The target is an SDR family oxidoreductase from Actinomycetes.

Target sequence: MTDAAAYTMTKAAVEALSRSLALTVGPRGITVNCVLPGVVDTDMSVGVTGNPAATAAVTGITALGRLGQPDDVADVVTFLTSDQARWITGQALDVTGGMWLGPSR

Starting binder sequence: SVQVELNLGRLYLIVRFPLSGTPMVIRLFKNPDLTEEEMREIIEELAEEVEEEAEEIEEAIESQ

This is the structural model for those sequences.
Amino acid sequence: MTDAAAYTMTKAAVEALSRSLALTVGPRGITVNCVLPGVVDTDMSVGVTGNPAATAAVTGITALGRLGQPDDVADVVTFLTSDQARWITGQALDVTGGMWLGPSR
Amino acid sequence: SVQVELNLGRLYLIVRFPLSGTPMVIRLFKNPDLTEEEMREIIEELAEEVEEEAEEIEEAIESQ
Repeated sequence: MTDAAAYTMTKAAVEALSRSLALTVGPRGITVNCVLPGVVDTDMSVGVTGNPAATAAVTGITALGRLGQPDDVADVVTFLTSDQARWITGQALDVTGGMWLGPSR
Repeated sequence: SVQVELNLGRLYLIVRFPLSGTPMVIRLFKNPDLTEEEMREIIEELAEEVEEEAEEIEEAIESQ
């Protein structure tokens, strides 16, 4: 199985689990959500952050025009644990800065 | 393997899927009909169940 196929299958499974689990546990006052991060500037992404051409390629397909930072994703995770997220459940949220939305003009 | 972060004081858990690093955030809102201990027990049991489900998913994908 290719890396892209494994990622795609994992994403689909996580989305399905989020919906199914949310239905099962929702009556108990439990929310279930997943966060799907985009390219984030970390030590694990040095193949992108250490390569100006790769960085430009990623930022070029990202609507917000920059790499994510760890806090861009962590803040969403924290929000989902908060009371403000009480009506959000069964979701898989793309937190990507708008990557993969389509070609720019 | 699947990683689970459990916060009993705020009644949430975060499950991280190894292949994607995707966090799943599960939050139990306070229920006035339950004691604090009962709510902690619910979130602990749920953490075990979700960890098992997540590991089964990862194994199934890796076996493809």

Every structure and outcome here comes from a computer prediction, and none has been tested by experiment.

## Asn31 to Gln

Replacing the binder's loop residue Asn31 with Gln is predicted to stabilize the complex. Asn has no consistent contact with the target, whereas Gln hydrogen-bonds to the backbone of target Arg28, probably because its extra carbon lets the amide reach. Binder Val50 also gains a contact with target Leu21. This mutant becomes the running best.

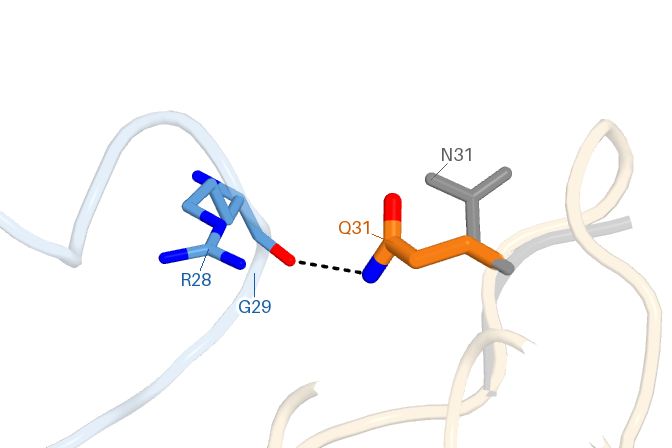
Asn31 to Gln beside target Arg28 and Gly29, with the old side chain in gray, the new one in orange and target residues in blue. Throughout, dashed lines are the polar contacts of just the one model drawn; the text goes by what most predictions agree on, which may be fewer bonds.

## Ile26 to Leu

Computed binding goes down when Ile26, in the binder's third strand, becomes Leu. The contact with target Val32 disappears, the binder shifts, and its Gln31 hydrogen bond and Val25 contact with target Thr81 are lost. Ile branches next to the backbone, a shape that suits strands and may matter here.

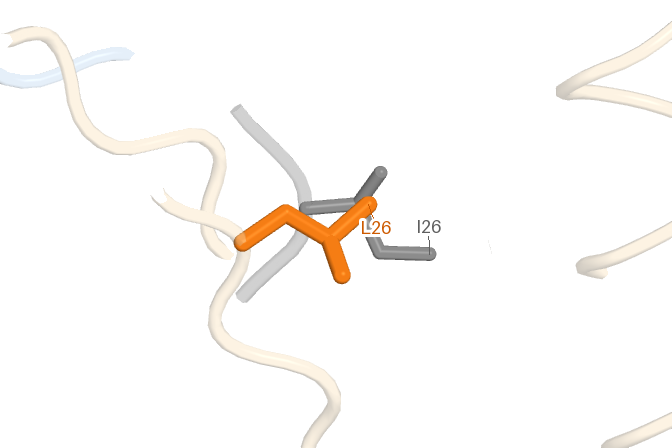
Ile26 to Leu, with the old binder superimposed on the new pose.

## Phe17 to Met

With Met in place of Phe17 in the second strand, computed binding drops sharply. Phe rests against target Val14, while the mutant cannot be docked reliably. A flexible chain may be a poor substitute for a flat, rigid ring.

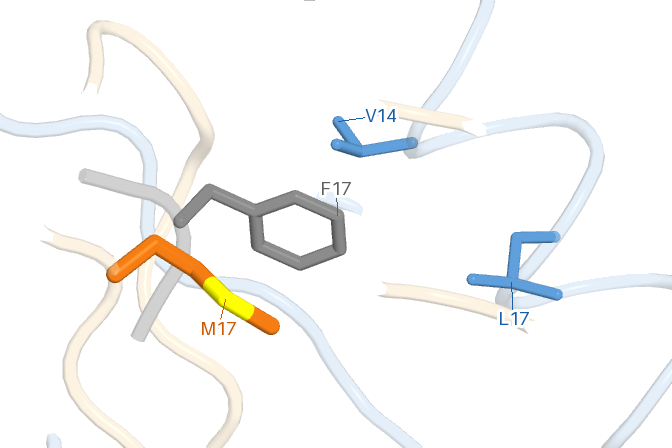
Phe17 to Met, overlaid on the earlier pose, near target Val14 and Leu17.

## Arg27 to Tyr

Changing Arg27 in the third strand to Tyr is predicted to destabilize the complex severely. Arg pairs its backbone with target Thr31, lies against Thr81, hydrogen-bonds to that residue's backbone and forms a salt bridge with Asp83. Tyr yields no dependable placement, perhaps because a bulky neutral ring cannot stand in for a slender cation.

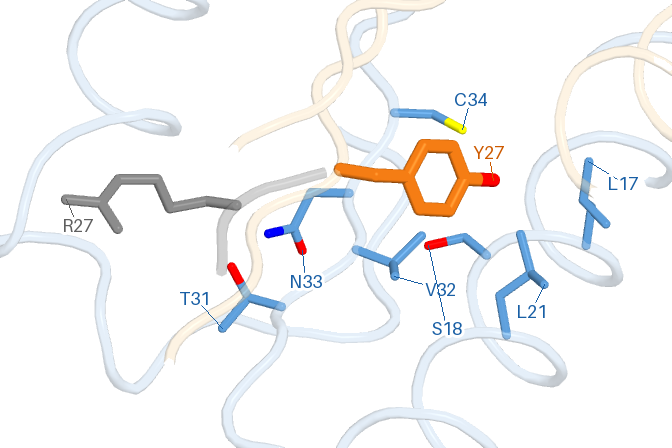
Arg27 to Tyr, overlaid on the earlier pose, with target Leu17, Ser18, Leu21 and Thr31 through Cys34.

## Ser20 to Val

Val at the loop position Ser20 lowers computed binding. Ser only grazes target Thr10, whereas Val sits against both Tyr7 and Thr10, and binder Ile61 also picks up Thr10. However, binder Ile14 and Pro23 lose target Val77, and binder Val25 loses Thr81. The local gain seems to cost more valuable packing elsewhere.

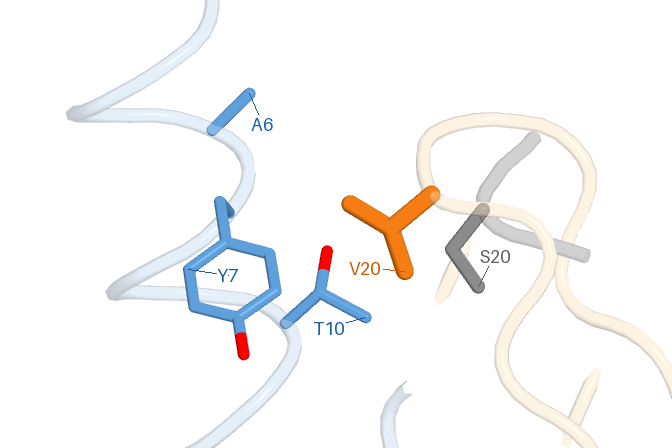
Ser20 to Val near target Ala6, Tyr7 and Thr10.

## Arg27 to Leu

Computed binding falls steeply when Arg27 is replaced by Leu. Arg's contacts with target Thr31, Thr81 and Asp83 give way to an uncertain binding mode. Leu is shorter, branched and uncharged, so together with Tyr it suggests that this site prefers a long, flexible, positive side chain.

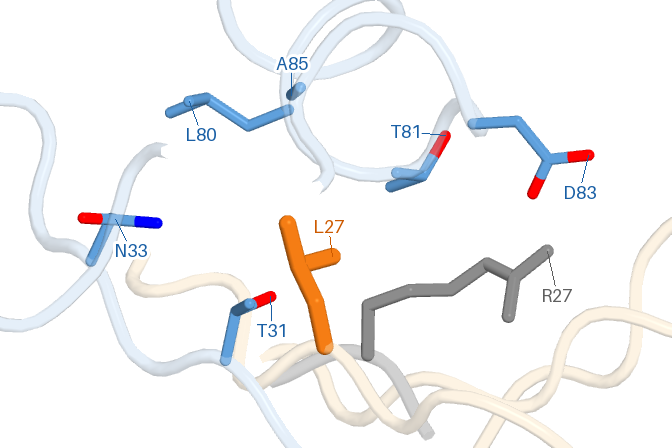
Arg27 to Leu, overlaid on the earlier pose, near target Thr31, Thr81 and Asp83.

## Leu28 to Phe

Swapping Leu28 for Phe in the third strand is predicted to destabilize the complex. Both touch target Ile30, and the mutant adds contacts from binder Phe29 to target Gly29 and binder Ile61 to target Thr10. Yet binder Leu46 loses Ile30 and binder Pro23 loses target Val77. The ring may crowd a patch that two leucines share comfortably.

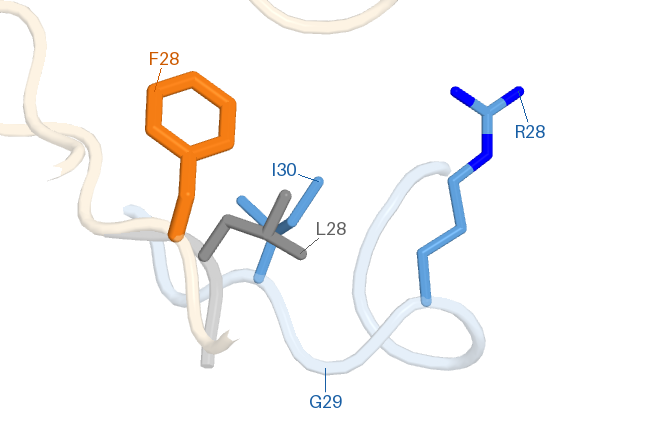
Leu28 to Phe beside target Arg28, Gly29 and Ile30.

## Arg27 to Lys

Computed binding goes up with Lys in place of Arg27. Lys keeps the backbone pairing with target Thr31 and the packing against Thr81, but drops the hydrogen bond to Thr81 and the salt bridge to Asp83, so neither is required. Length, flexibility and positive charge plausibly separate Arg and Lys from Tyr and Leu, though the contacts do not explain why Lys beats Arg. This mutant is the new running best.

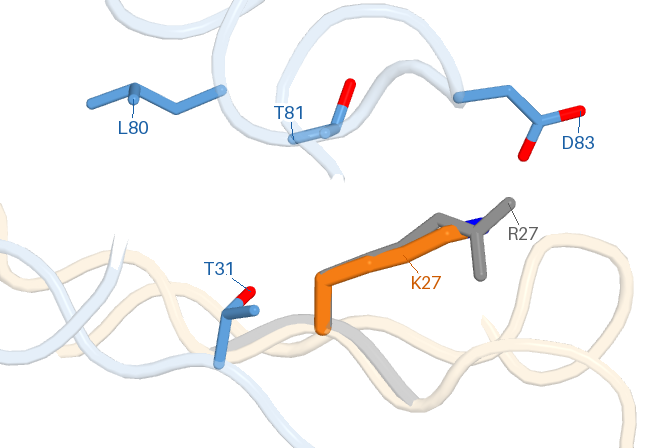
Arg27 to Lys near target Thr31, Leu80, Thr81 and Asp83.

## Leu46 to Ile

Turning Leu46 in the binder's helix into Ile is predicted to destabilize the complex greatly. Leu nestles against target Ile30, but Ile only brushes target Val25 and Ile30, and the binder moves. Branching nearer the backbone probably leaves less reach, and it is also less favorable in a helix.

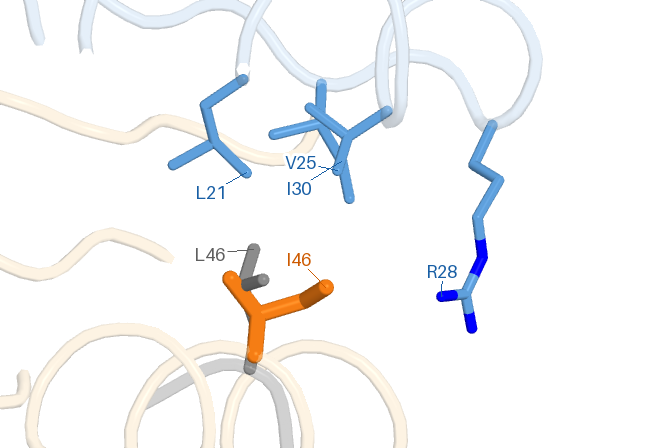
Leu46 to Ile among target Leu21, Val25, Arg28 and Ile30.

## Glu53 to Ser

Ser in place of the helix residue Glu53 brings a large fall in computed binding. Glu lies against target Leu17, presumably through its nonpolar stem, while the mutant has no well-defined position on the target. Ser may be too short to cover Leu17 and less able to support the helix.

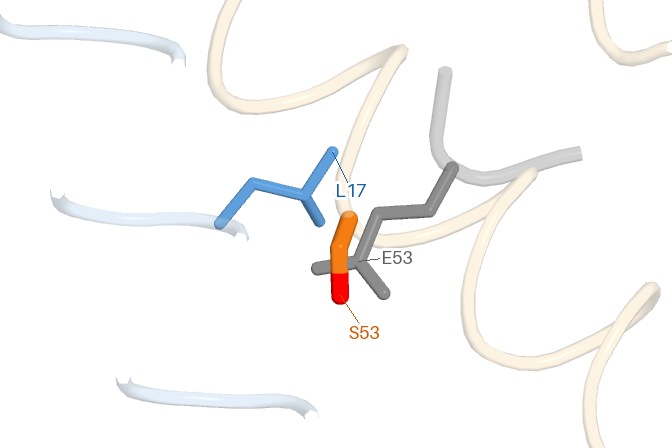
Glu53 to Ser beside target Leu17.

## Phe17 to Ile

Computed binding plunges when Phe17 becomes Ile. As with Met, an arrangement that includes contact with target Val14 gives way to an unreliable one. Hydrophobicity alone appears insufficient, and the ring's size or shape may support the interface, the binder's own fold or both.

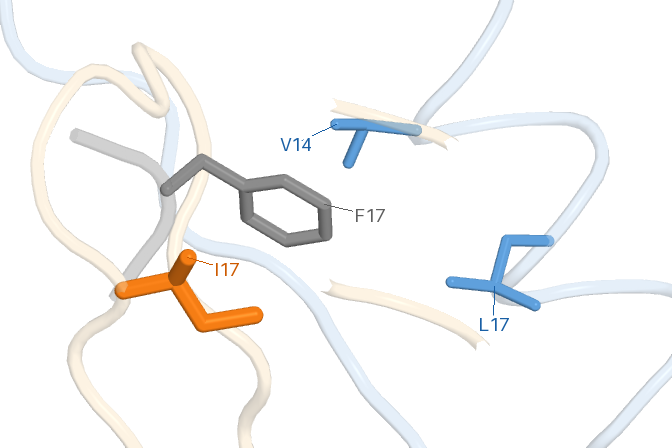
Phe17 to Ile, overlaid on the earlier pose, near target Val14 and Leu17.

## Arg10 to Ala

Trimming the loop residue Arg10 to Ala is predicted to be strongly destabilizing. Arg only skims target Thr81, yet the mutant docks differently, with Ala faintly touching target Pro37. Such a small original contact does not explain so large an effect.

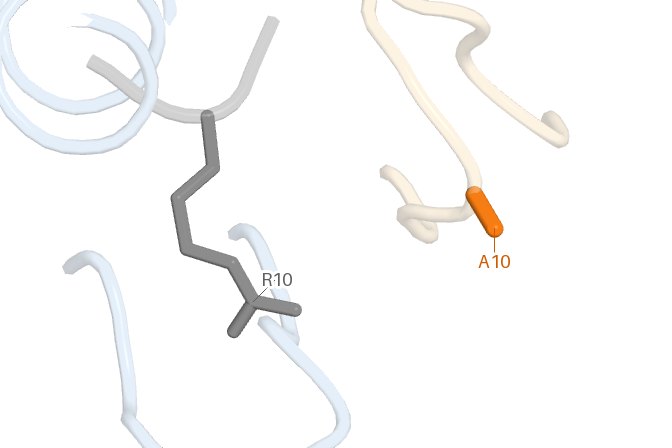
Arg10 to Ala, with the old binder superimposed on the new pose.

## Ile14 to Leu

Replacing Ile14 with Leu in the second strand reduces computed binding. Ile fits against target Val77, which Leu scarcely reaches. As at position 26, a strand seems to present Ile to the target better than its isomer.

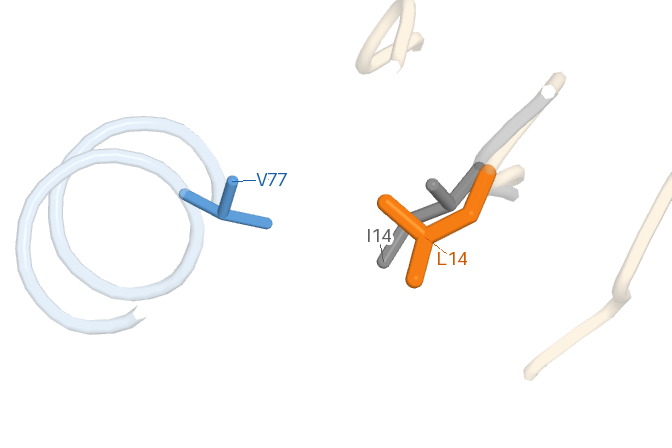
Ile14 to Leu beside target Val77.

## Ile26 to Lys

The Ile26 to Lys mutant is predicted to form a far less stable complex. The contact with target Val32 vanishes and the binder adopts another pose. Like Leu, Lys lacks Ile's early branch, and it also brings a charge to a nonpolar site, which may explain the heavier penalty.

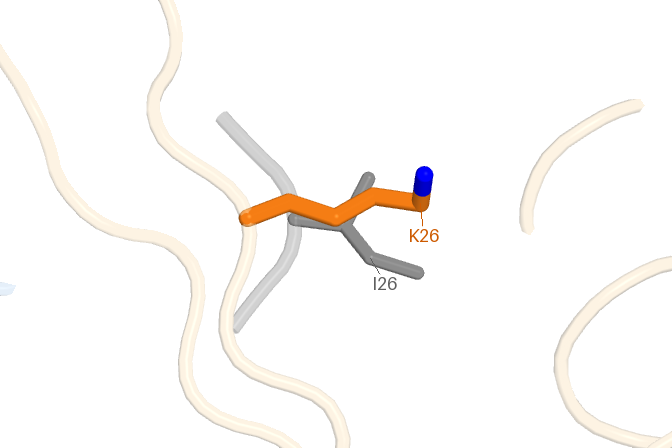
Ile26 to Lys, with the old binder superimposed on the new pose.

## Met24 to Ala

Computed binding goes down sharply when Met24, in the third strand, shrinks to Ala. Met reaches target Leu17, Ser18, Val32 and Cys34, bridging a helix and a strand. The mutant cannot be placed with confidence, probably because a lone methyl group leaves that space empty.

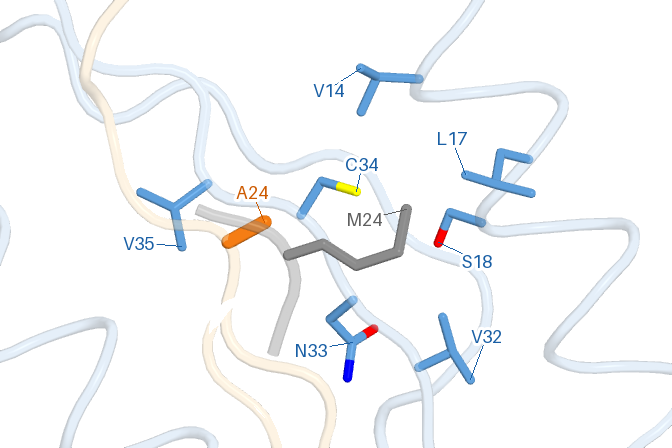
Met24 to Ala, overlaid on the earlier pose, among target Leu17, Ser18, Val32 and Cys34.

## Val25 to Thr

Thr at the binder's third-strand Val25 is predicted to destabilize the complex markedly. Val pairs its backbone with target Asn33 and tucks against Val77 and Leu80, whereas the mutant has no trustworthy docking. Thr has nearly the same shape, so the likely cost is burying a hydroxyl among nonpolar groups.

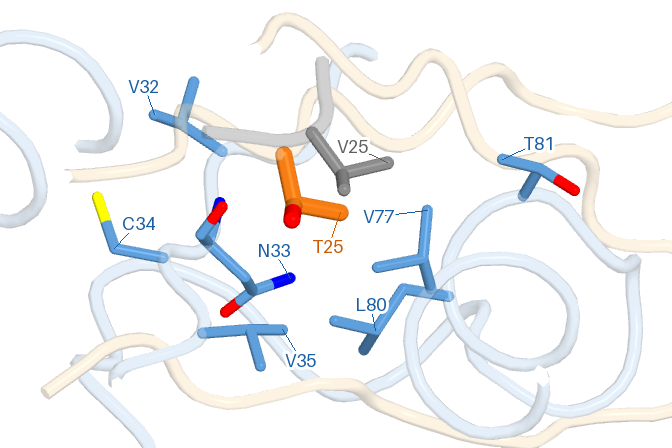
Binder Val25 to Thr, overlaid on the earlier pose, near target Asn33, Val77 and Leu80.

## Gln31 to Asp

Changing the loop residue Gln31 to Asp cuts computed binding heavily. In the running best, Gln only lightly touches target Arg28 and Gly29, and with Asp the binding mode becomes uncertain. Asp is short like the original Asn, and its charge might repel backbone carbonyls, but these light contacts leave the size of the loss unexplained.

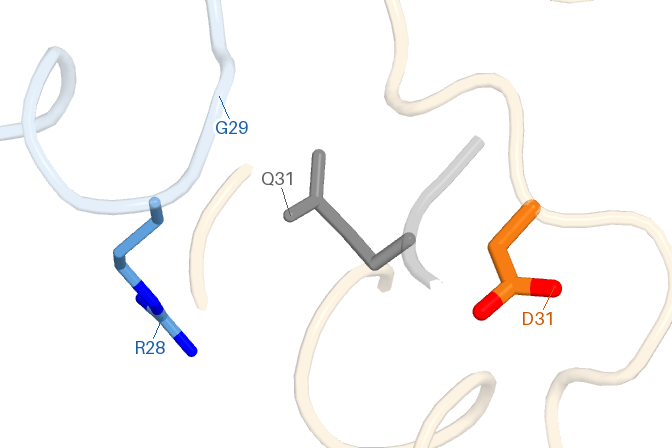
Gln31 to Asp, overlaid on the earlier pose, beside target Arg28 and Gly29.

## Pro23 to Tyr

Replacing Pro23 with Tyr in the third strand is predicted to stabilize the complex. Tyr keeps the backbone hydrogen bond to target Val35 and the contact with Val77, and trades packing against Val35 for Val73. Binder Met24 gains target Leu21, while binder Phe17 loses target Val14. The ring probably covers the nonpolar helix face better, and Tyr suits a strand more than Pro does. This mutant becomes the running best.

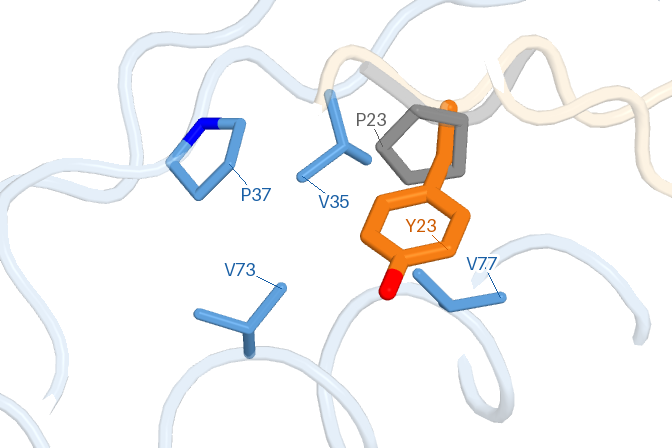
Pro23 to Tyr near target Val35, Pro37, Val73 and Val77.

## What the target wants

The best design overall carries Asn31 to Gln, Arg27 to Lys and Pro23 to Tyr. Its interface is modelled with confidence, and its computed binding is far above that of the starting design.

Final binder sequence: SVQVELNLGRLYLIVRFPLSGTYMVIKLFKQPDLTEEEMREIIEELAEEVEEEAEEIEEAIESQ

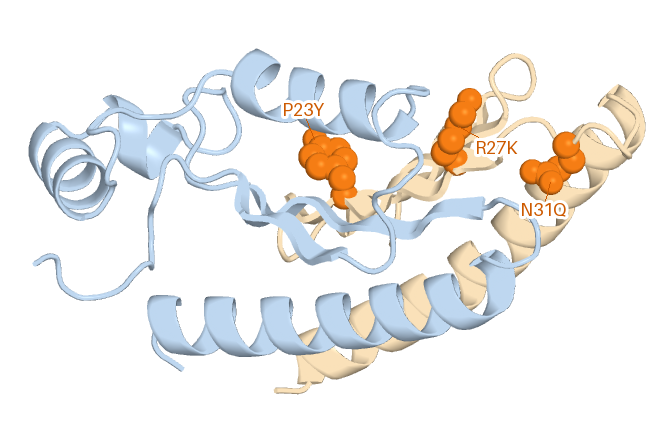
The final complex, with the target in pale blue, the binder in pale orange and the replaced side chains as orange spheres.

The predictions favor a binder strand running along the target's own, with backbone hydrogen bonds from binder positions 23, 25, 27 and 29 to target Val35, Asn33, Thr31 and Gly29. On one face, they favor an aromatic ring at 23 and Val at 25, which, with Ile14 from the neighboring strand, cover target Val73, Val77 and Leu80. A long, flexible cation at 27, preferably Lys, lies against target Thr81.

On the other face, they favor a long nonpolar side chain at 24 to span target Leu17, Leu21, Val32 and Cys34, Ile at 26 against target Val32, and Leu at both 28 and 46 against target Ile30. The binder's Arg10, Phe17, Ser20, Gln31 and Glu53 also fare better than the alternatives tried, even where their direct contacts are sparse.

The predictions disfavor polar groups at 25 or 26, a small residue at 24, extra bulk at 28, swaps between Ile and Leu at 14, 26 or 46, and new peripheral contacts that come at the expense of the central packing.